# Exploring a minibinder for an IrrE N-terminal-like domain-containing protein

The target is an IrrE N-terminal-like domain-containing protein from Actinomycetes.

Target sequence: MSRTAVTIHSATSLTAEKTKTNSAASRKEIGKIQTTRFHDLAIICEIIDVTTDHHEGGPAGYYDHQTRTISTRKGLSAALFRSTLAHEIGHATFRDHPTTHDHFDQKQEMRADRFAIRLLFDDDDFQAAYDWCGHDIPALAEELECSQHHIKTYVRLKRRH

Starting binder sequence: DDEEDEEEEEEEEEEEVEETIALFRAELAETAKEAYKKHGISEEEFEKLYEFYLKAVEEAKKE

Predicted starting complex, target first:
Amino acid sequence: MSRTAVTIHSATSLTAEKTKTNSAASRKEIGKIQTTRFHDLAIICEIIDVTTDHHEGGPAGYYDHQTRTISTRKGLSAALFRSTLAHEIGHATFRDHPTTHDHFDQKQEMRADRFAIRLLFDDDDFQAAYDWCGHDIPALAEELECSQHHIKTYVRLKRRH
Amino acid sequence: DDEEDEEEEEEEEEEEVEETIALFRAELAETAKEAYKKHGISEEEFEKLYEFYLKAVEEAKKE
């Protein structure tokens, strides 16, 4: 951790002017914030009037617009459950439904991923995890309590500019 | 004789869309305030949750 001041990441947000130690680690030190984040996703579902349910087998999760129901597969790890629920909340927020064209469906999936990533962590959270883990994708996912897919997607989005 | 009116109408239309978005946000915030009473979270916790949600919406709209 001895060479942090020179490493200004390519993201447009500026970090060099602040040396605050508050970040994802500070929220973890409070402890209650981690459980609050999980609880917060459930509250969001109630606020936006979405029913939650569970299923066995099949995809990790889905959103059914006709019933405004999010269903998650039983047995997901906490991290995968967080990522899955946040993603499906994105579909519910934008009132997504299947189309007849794959490229429109792919845009809905990418939009849901962008939504989920920002709901799960912000740039300061990621920077704190990165300072600890470096480029270790599995470790970053563990530290941020989300899927490796969402870590990879975040990194790809930031490198686009 | 509506050439100049058409340009002003387009500017008013954009302002009305932004006003509609602001009213939507206010209505959403009002609904969420009622929810904090149901869930027993503090007003501060609710405001942070609402800000998280709005930020996520904004990020999702980016290309």

All structures and outcomes here are computed predictions, plausible but untested by experiment.

## Candidate 1

What does L49R+V57W, in the binder's second helix, do to the starting baseline?

Prediction: The candidate ranks far worse. Binder Leu49 originally rests against target Asp40, Ile43 and Ile44, and Val57 against target Phe115. Added charge and bulk may disrupt these largely hydrophobic contacts, but no reliable pose emerges to show how.

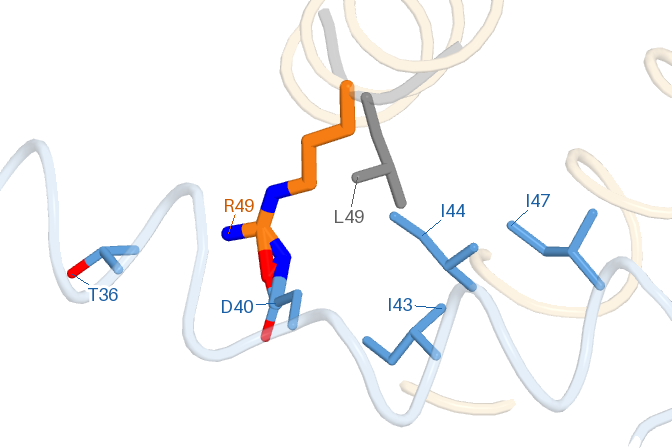
L49R is shown with target Asp40, Ile43 and Ile44, with the old side chain gray, the new one orange and target residues blue. In every panel, a dashed line is a polar contact in that particular model; the description keeps to bonds found in a majority of the models.

## Candidate 2

How does F52H+Y53W, also in the second helix, fare?

Prediction: The ranking is essentially unchanged, and the baseline stays. Binder Phe52 only grazes target Leu119, whereas His52 hydrogen-bonds to its backbone and to target Thr36. Binder Trp53 loses target Ile48 but keeps tyrosine's other contacts, including the hydrogen bond to target Thr93. The added bonds bring no net advantage.

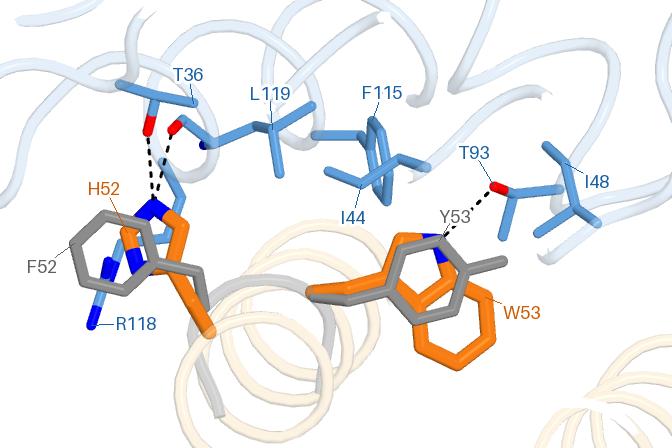
F52H+Y53W is shown with target Thr36, Thr93, Phe115 and Leu119.

## Candidate 3

What about F52V+Y53S at the same positions?

Prediction: This pair comes out far behind. Binder Val52 meets target Leu119, but Ser53 gives up tyrosine's packing against target Ile44, Ile48 and Phe115 and its bond to Thr93, and the binder shifts. Serine is probably too small to fill this hydrophobic site.

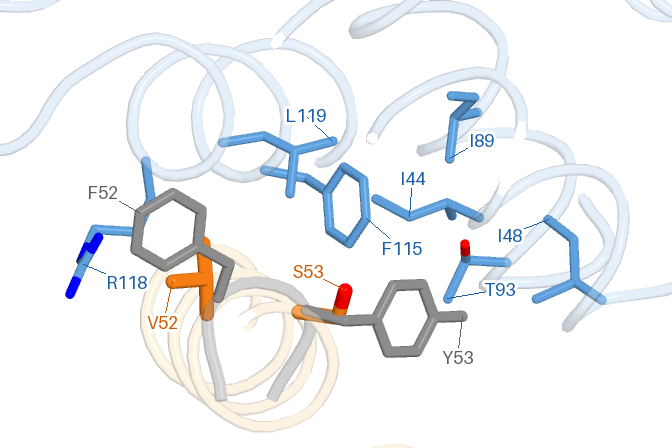
F52V+Y53S appears with target Ile44, Ile48, Thr93 and Phe115.

## Candidate 4

What follows from E18S+H39T in the first helix?

Prediction: The effect is positive, and this becomes the baseline. Binder Thr39 keeps histidine's contact with target Ile43 but drops its hydrogen bond to Glu46. Binder position 18 has no stable contact either way.

The binder repositions: its Leu28 meets target Ile48, Thr31 meets target Asp49, and Glu27 forms a salt bridge with target Arg95. Engaging the first helix may outweigh the loss of some second-helix contacts, though neither substitution can be credited alone.

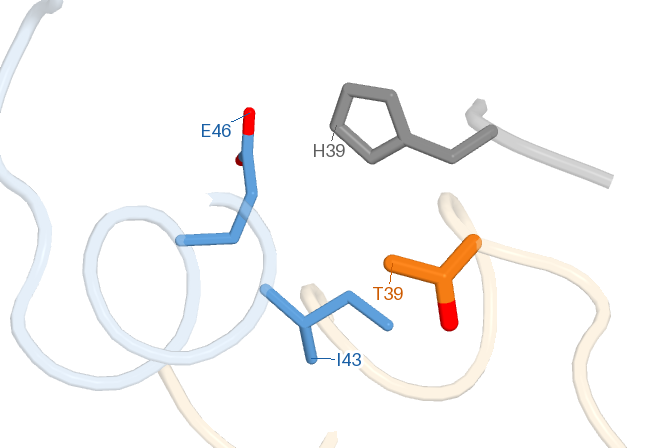
H39T is shown with target Ile43 and Glu46.

## Candidate 5

How does K55D+E63N, in the second helix and terminal loop, compare?

Prediction: It comes out about level and is not kept. Binder Asn63 loses glutamate's salt bridges to target Arg114 and Arg118. Binder Asp55 brushes Arg118, where lysine had no steady partner. Either those bridges are dispensable or the new negative charge compensates.

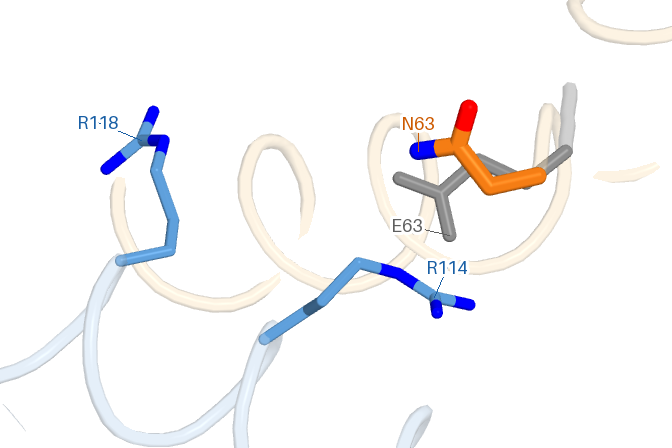
E63N appears with target Arg114 and Arg118.

## Candidate 6

What happens with Y50A+Y53F in the second helix?

Prediction: The effect is strongly negative. Binder Ala50 loses tyrosine's contact with target Ile47. Binder Phe53 retains the hydrophobic packing but lacks the hydroxyl that bonds to target Thr93. Several first-helix contacts also disappear as the pose changes, and either substitution could be responsible.

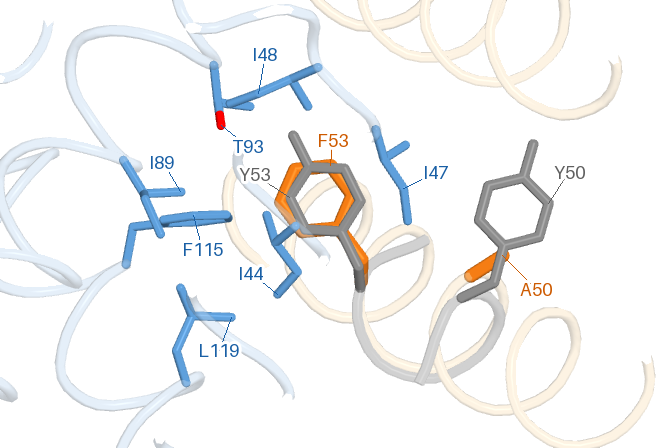
Y50A+Y53F is shown with target Ile44, Ile47, Thr93 and Phe115.

## Candidate 7

Where does L28V+E59V, with a substitution in each helix, rank?

Prediction: It ranks far worse. Binder Leu28 sits against target Ile48, while the shorter Val28 only skims Ile47 and Ile48. Binder Val59 keeps glutamate's contact with target Arg118. Reduced reach at position 28 may matter, as may valine's low preference for helices.

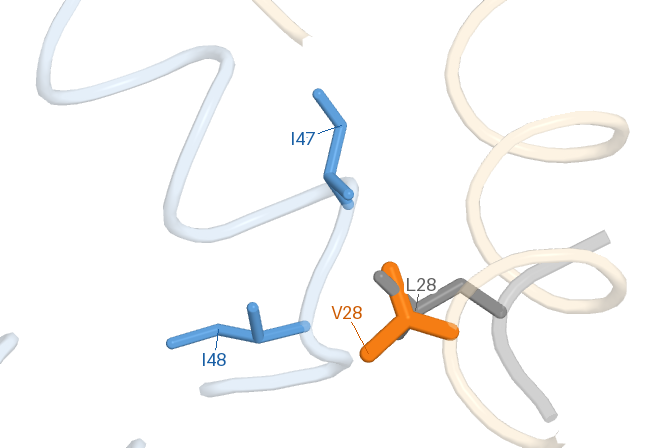
L28V appears with target Ile47 and Ile48.

## Candidate 8

What is the effect of Y53W+A56L in the second helix?

Prediction: The candidate falls far behind. Binder Trp53 still bonds to target Thr93, and Leu56 reaches beyond alanine's partner, target Phe115, to Arg118 and Leu119. However, the binder moves, and its Leu28 and Thr31 lose contacts. Since Trp53 is tolerated in candidate 2, bulk at position 56 is the likelier cause, although the backgrounds differ.

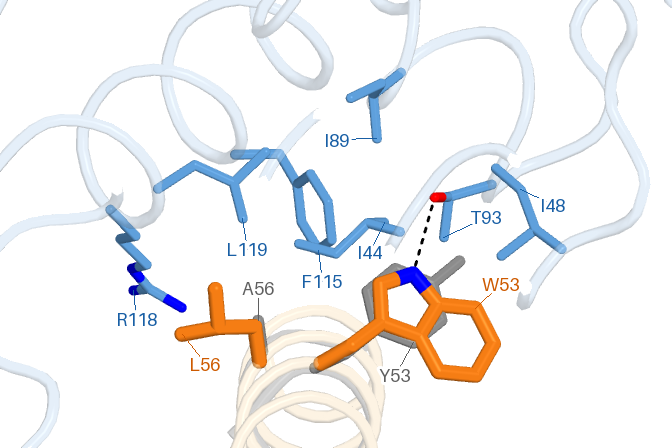
Y53W+A56L is shown with target Thr93, Phe115, Arg118 and Leu119.

## Candidate 9

How does T31G+E51D, spanning both helices, turn out?

Prediction: Its ranking is much worse. Binder Thr31 hydrogen-bonds to the backbone of target Ile47 and touches Asp49; glycine loses both interactions and may loosen the helix. Binder position 51 has no lasting contact before or after, which points toward Gly31 without isolating it.

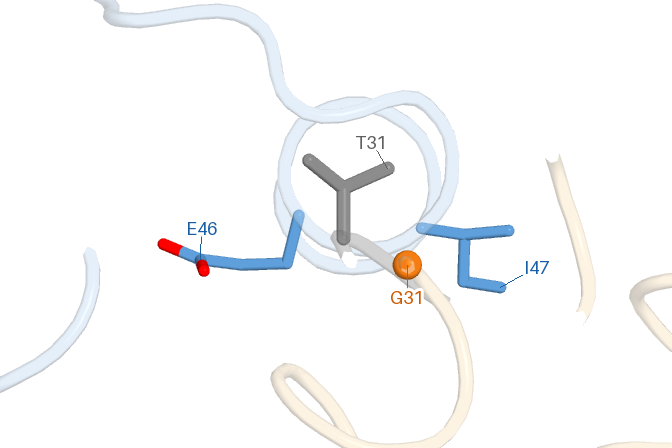
T31G appears with target Glu46 and Ile47, with the old binder overlaid on the new pose.

## Candidate 10

And E51D+E63N, in the second helix and terminal loop?

Prediction: This candidate comes out behind. Binder position 51 remains unengaged, and Asn63 again forfeits the salt bridges to target Arg114 and Arg118. Unlike candidate 5, it adds no compensating negative charge. Aspartate may also support the helix less well than glutamate.

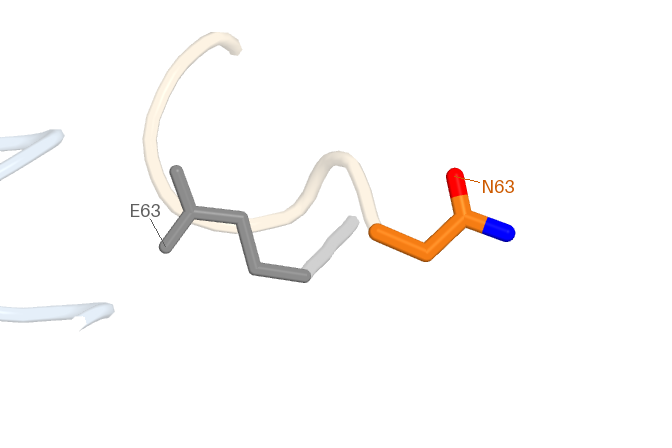
E63N is shown with the old binder overlaid on the new pose and no target residue within drawing range.

## Candidate 11

What does K55F+E59M do in the second helix?

Prediction: It has a large negative effect. Binder Phe55, like lysine, finds no steady partner, while Met59 keeps the contact with target Arg118. The pose shifts, and binder Glu63 loses its bridge to target Arg114. These contacts do not readily explain so large a drop.

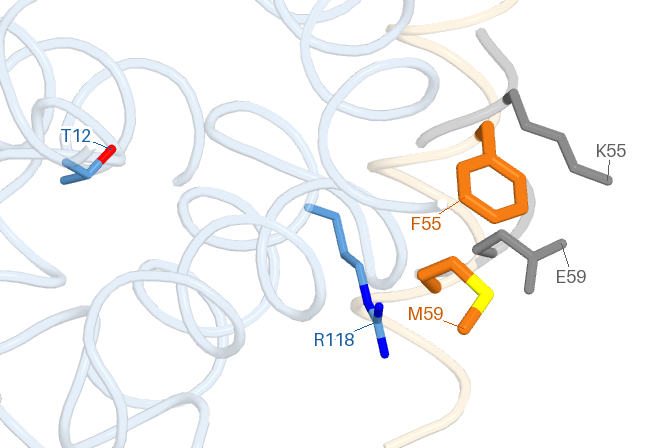
K55F+E59M appears with target Thr12 and Arg118.

## Candidate 12

How do the second-helix neighbors A56Y+V57F fare?

Prediction: They rank far worse than the baseline. Binder Tyr56 adds target Arg118 to its Phe115 contact, but binder Phe57 trades Phe115 for target Thr93, and binder Glu59 loses Arg118. Two aromatic rings may fit poorly where small side chains sat against Phe115.

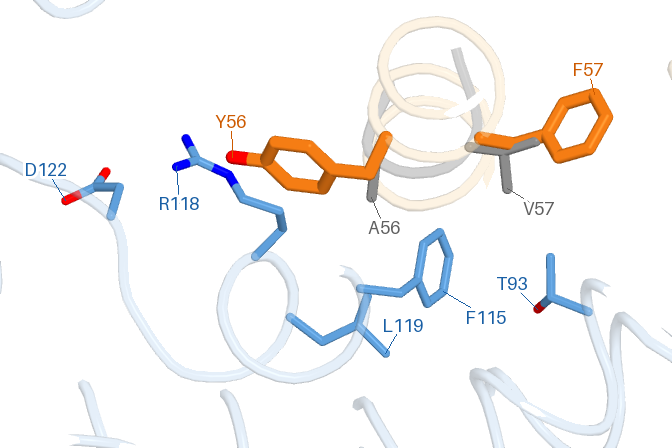
A56Y+V57F is shown with target Thr93, Phe115 and Arg118.

## Candidate 13

What comes of A35I+Y53E, with a substitution in each helix?

Prediction: The pair finishes far behind, with no dependable pose. In the baseline, binder Ala35 lies against target Glu46 and Ile47, and Tyr53 against target Ile44, Ile48 and Phe115. Isoleucine may crowd the former site, and glutamate's charge probably suits the latter poorly.

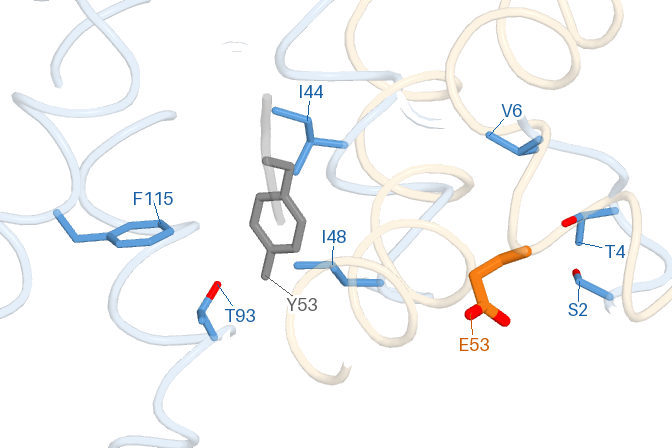
Y53E is overlaid on the earlier pose, with target Ile44, Ile48, Thr93 and Phe115.

## Candidate 14

Where does A56F+E63A, in the second helix and terminal loop, land?

Prediction: The effect is strongly negative. Binder Phe56 adds contacts with target Phe38, Arg118 and Leu119, while binder Ala63 touches Arg118 but cannot form salt bridges. The binder shifts, costing its Leu28, Thr31 and Ala35 contacts. As in candidate 8, bulk at position 56 may dislodge the first helix.

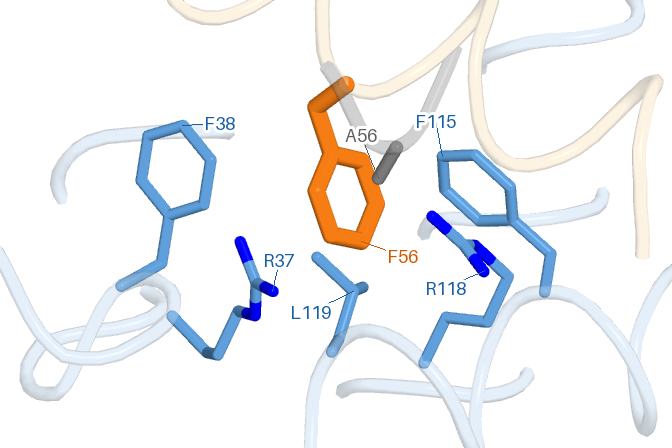
A56F appears with target Phe38, Phe115, Arg118 and Leu119.

## Candidate 15

What happens with E59A+K61L, late in the second helix?

Prediction: The candidate comes out ahead and becomes the baseline. Binder Leu61 settles against target Phe94, where lysine had no stable contact, and Ala59 still meets target Arg118. Binder Phe24 gains target Thr93 and Phe94, and Ala56 gains target Leu119, though binder Glu63 loses its bridge to target Arg114. Broader hydrophobic packing plausibly explains the gain, but neither substitution is tested alone.

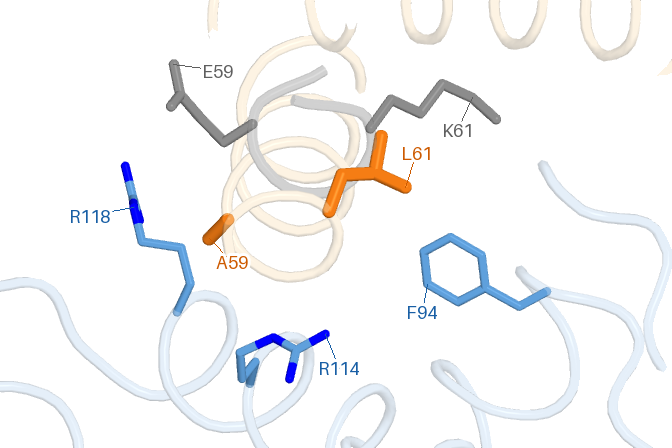
E59A+K61L is shown with target Phe94, Arg114 and Arg118.

## Candidate 16

How does K37E+Y50L, spanning both helices, compare?

Prediction: It ranks about the same, so the baseline stands. Binder position 37 has no steady partner either way, and Leu50 only grazes target Ile47, where tyrosine packed. Close contact from position 50 therefore seems dispensable in this background.

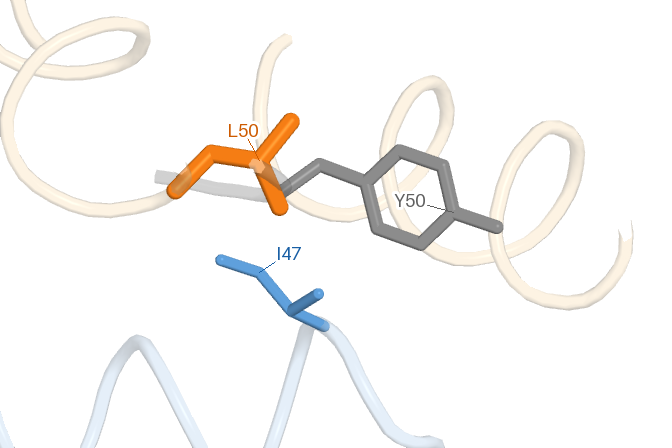
Y50L appears with target Ile47.

## Which design ranks best?

Candidate 15, carrying E18S+H39T+E59A+K61L, ranks far better than the start and has a confidently predicted interface.

Final sequence: DDEEDEEEEEEEEEEEVSETIALFRAELAETAKEAYKKTGISEEEFEKLYEFYLKAVEAALKE

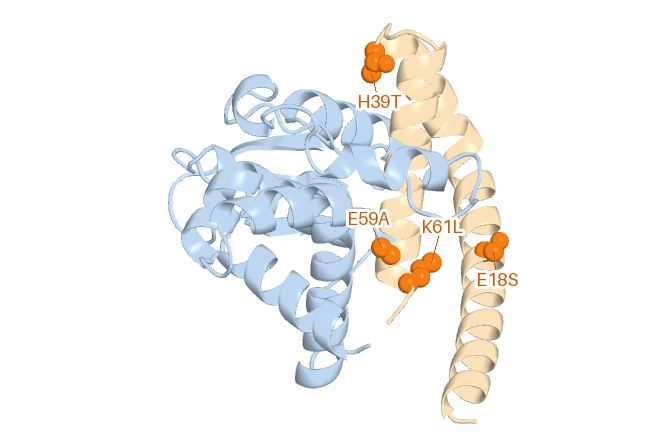
The whole final complex shows the target in pale blue, the binder in pale orange and side chains changed from the start as orange spheres.

## What does this target want from a binder?

The predictions favor two helices covering a hydrophobic surface. At its center, binder position 53 suits a large aromatic side chain that can hydrogen-bond to target Thr93 while packing against Ile44 and Phe115. Nearby, binder Ile41, Phe46 and Leu49 cover target Ile43 and its neighbors.

On the binder's first helix, the favored arrangement has Leu28 reaching target Ile48, Thr31 bonding to the backbone of target Ile47, and compact Ala35 and Thr39 lying against the surface. On the second, it has small Ala56, Val57 and Ala60 against target Phe115, with Leu61 joining binder Phe24 around target Phe94. Salt bridges from binder Glu63 appear less decisive.

Although every substitution is judged in a pair, the predictions argue against enlarging binder positions 56 and 57, placing charge at 49 or 53, and shortening 28, 31 or 53. Extra local contacts seem of little value when they displace the other helix.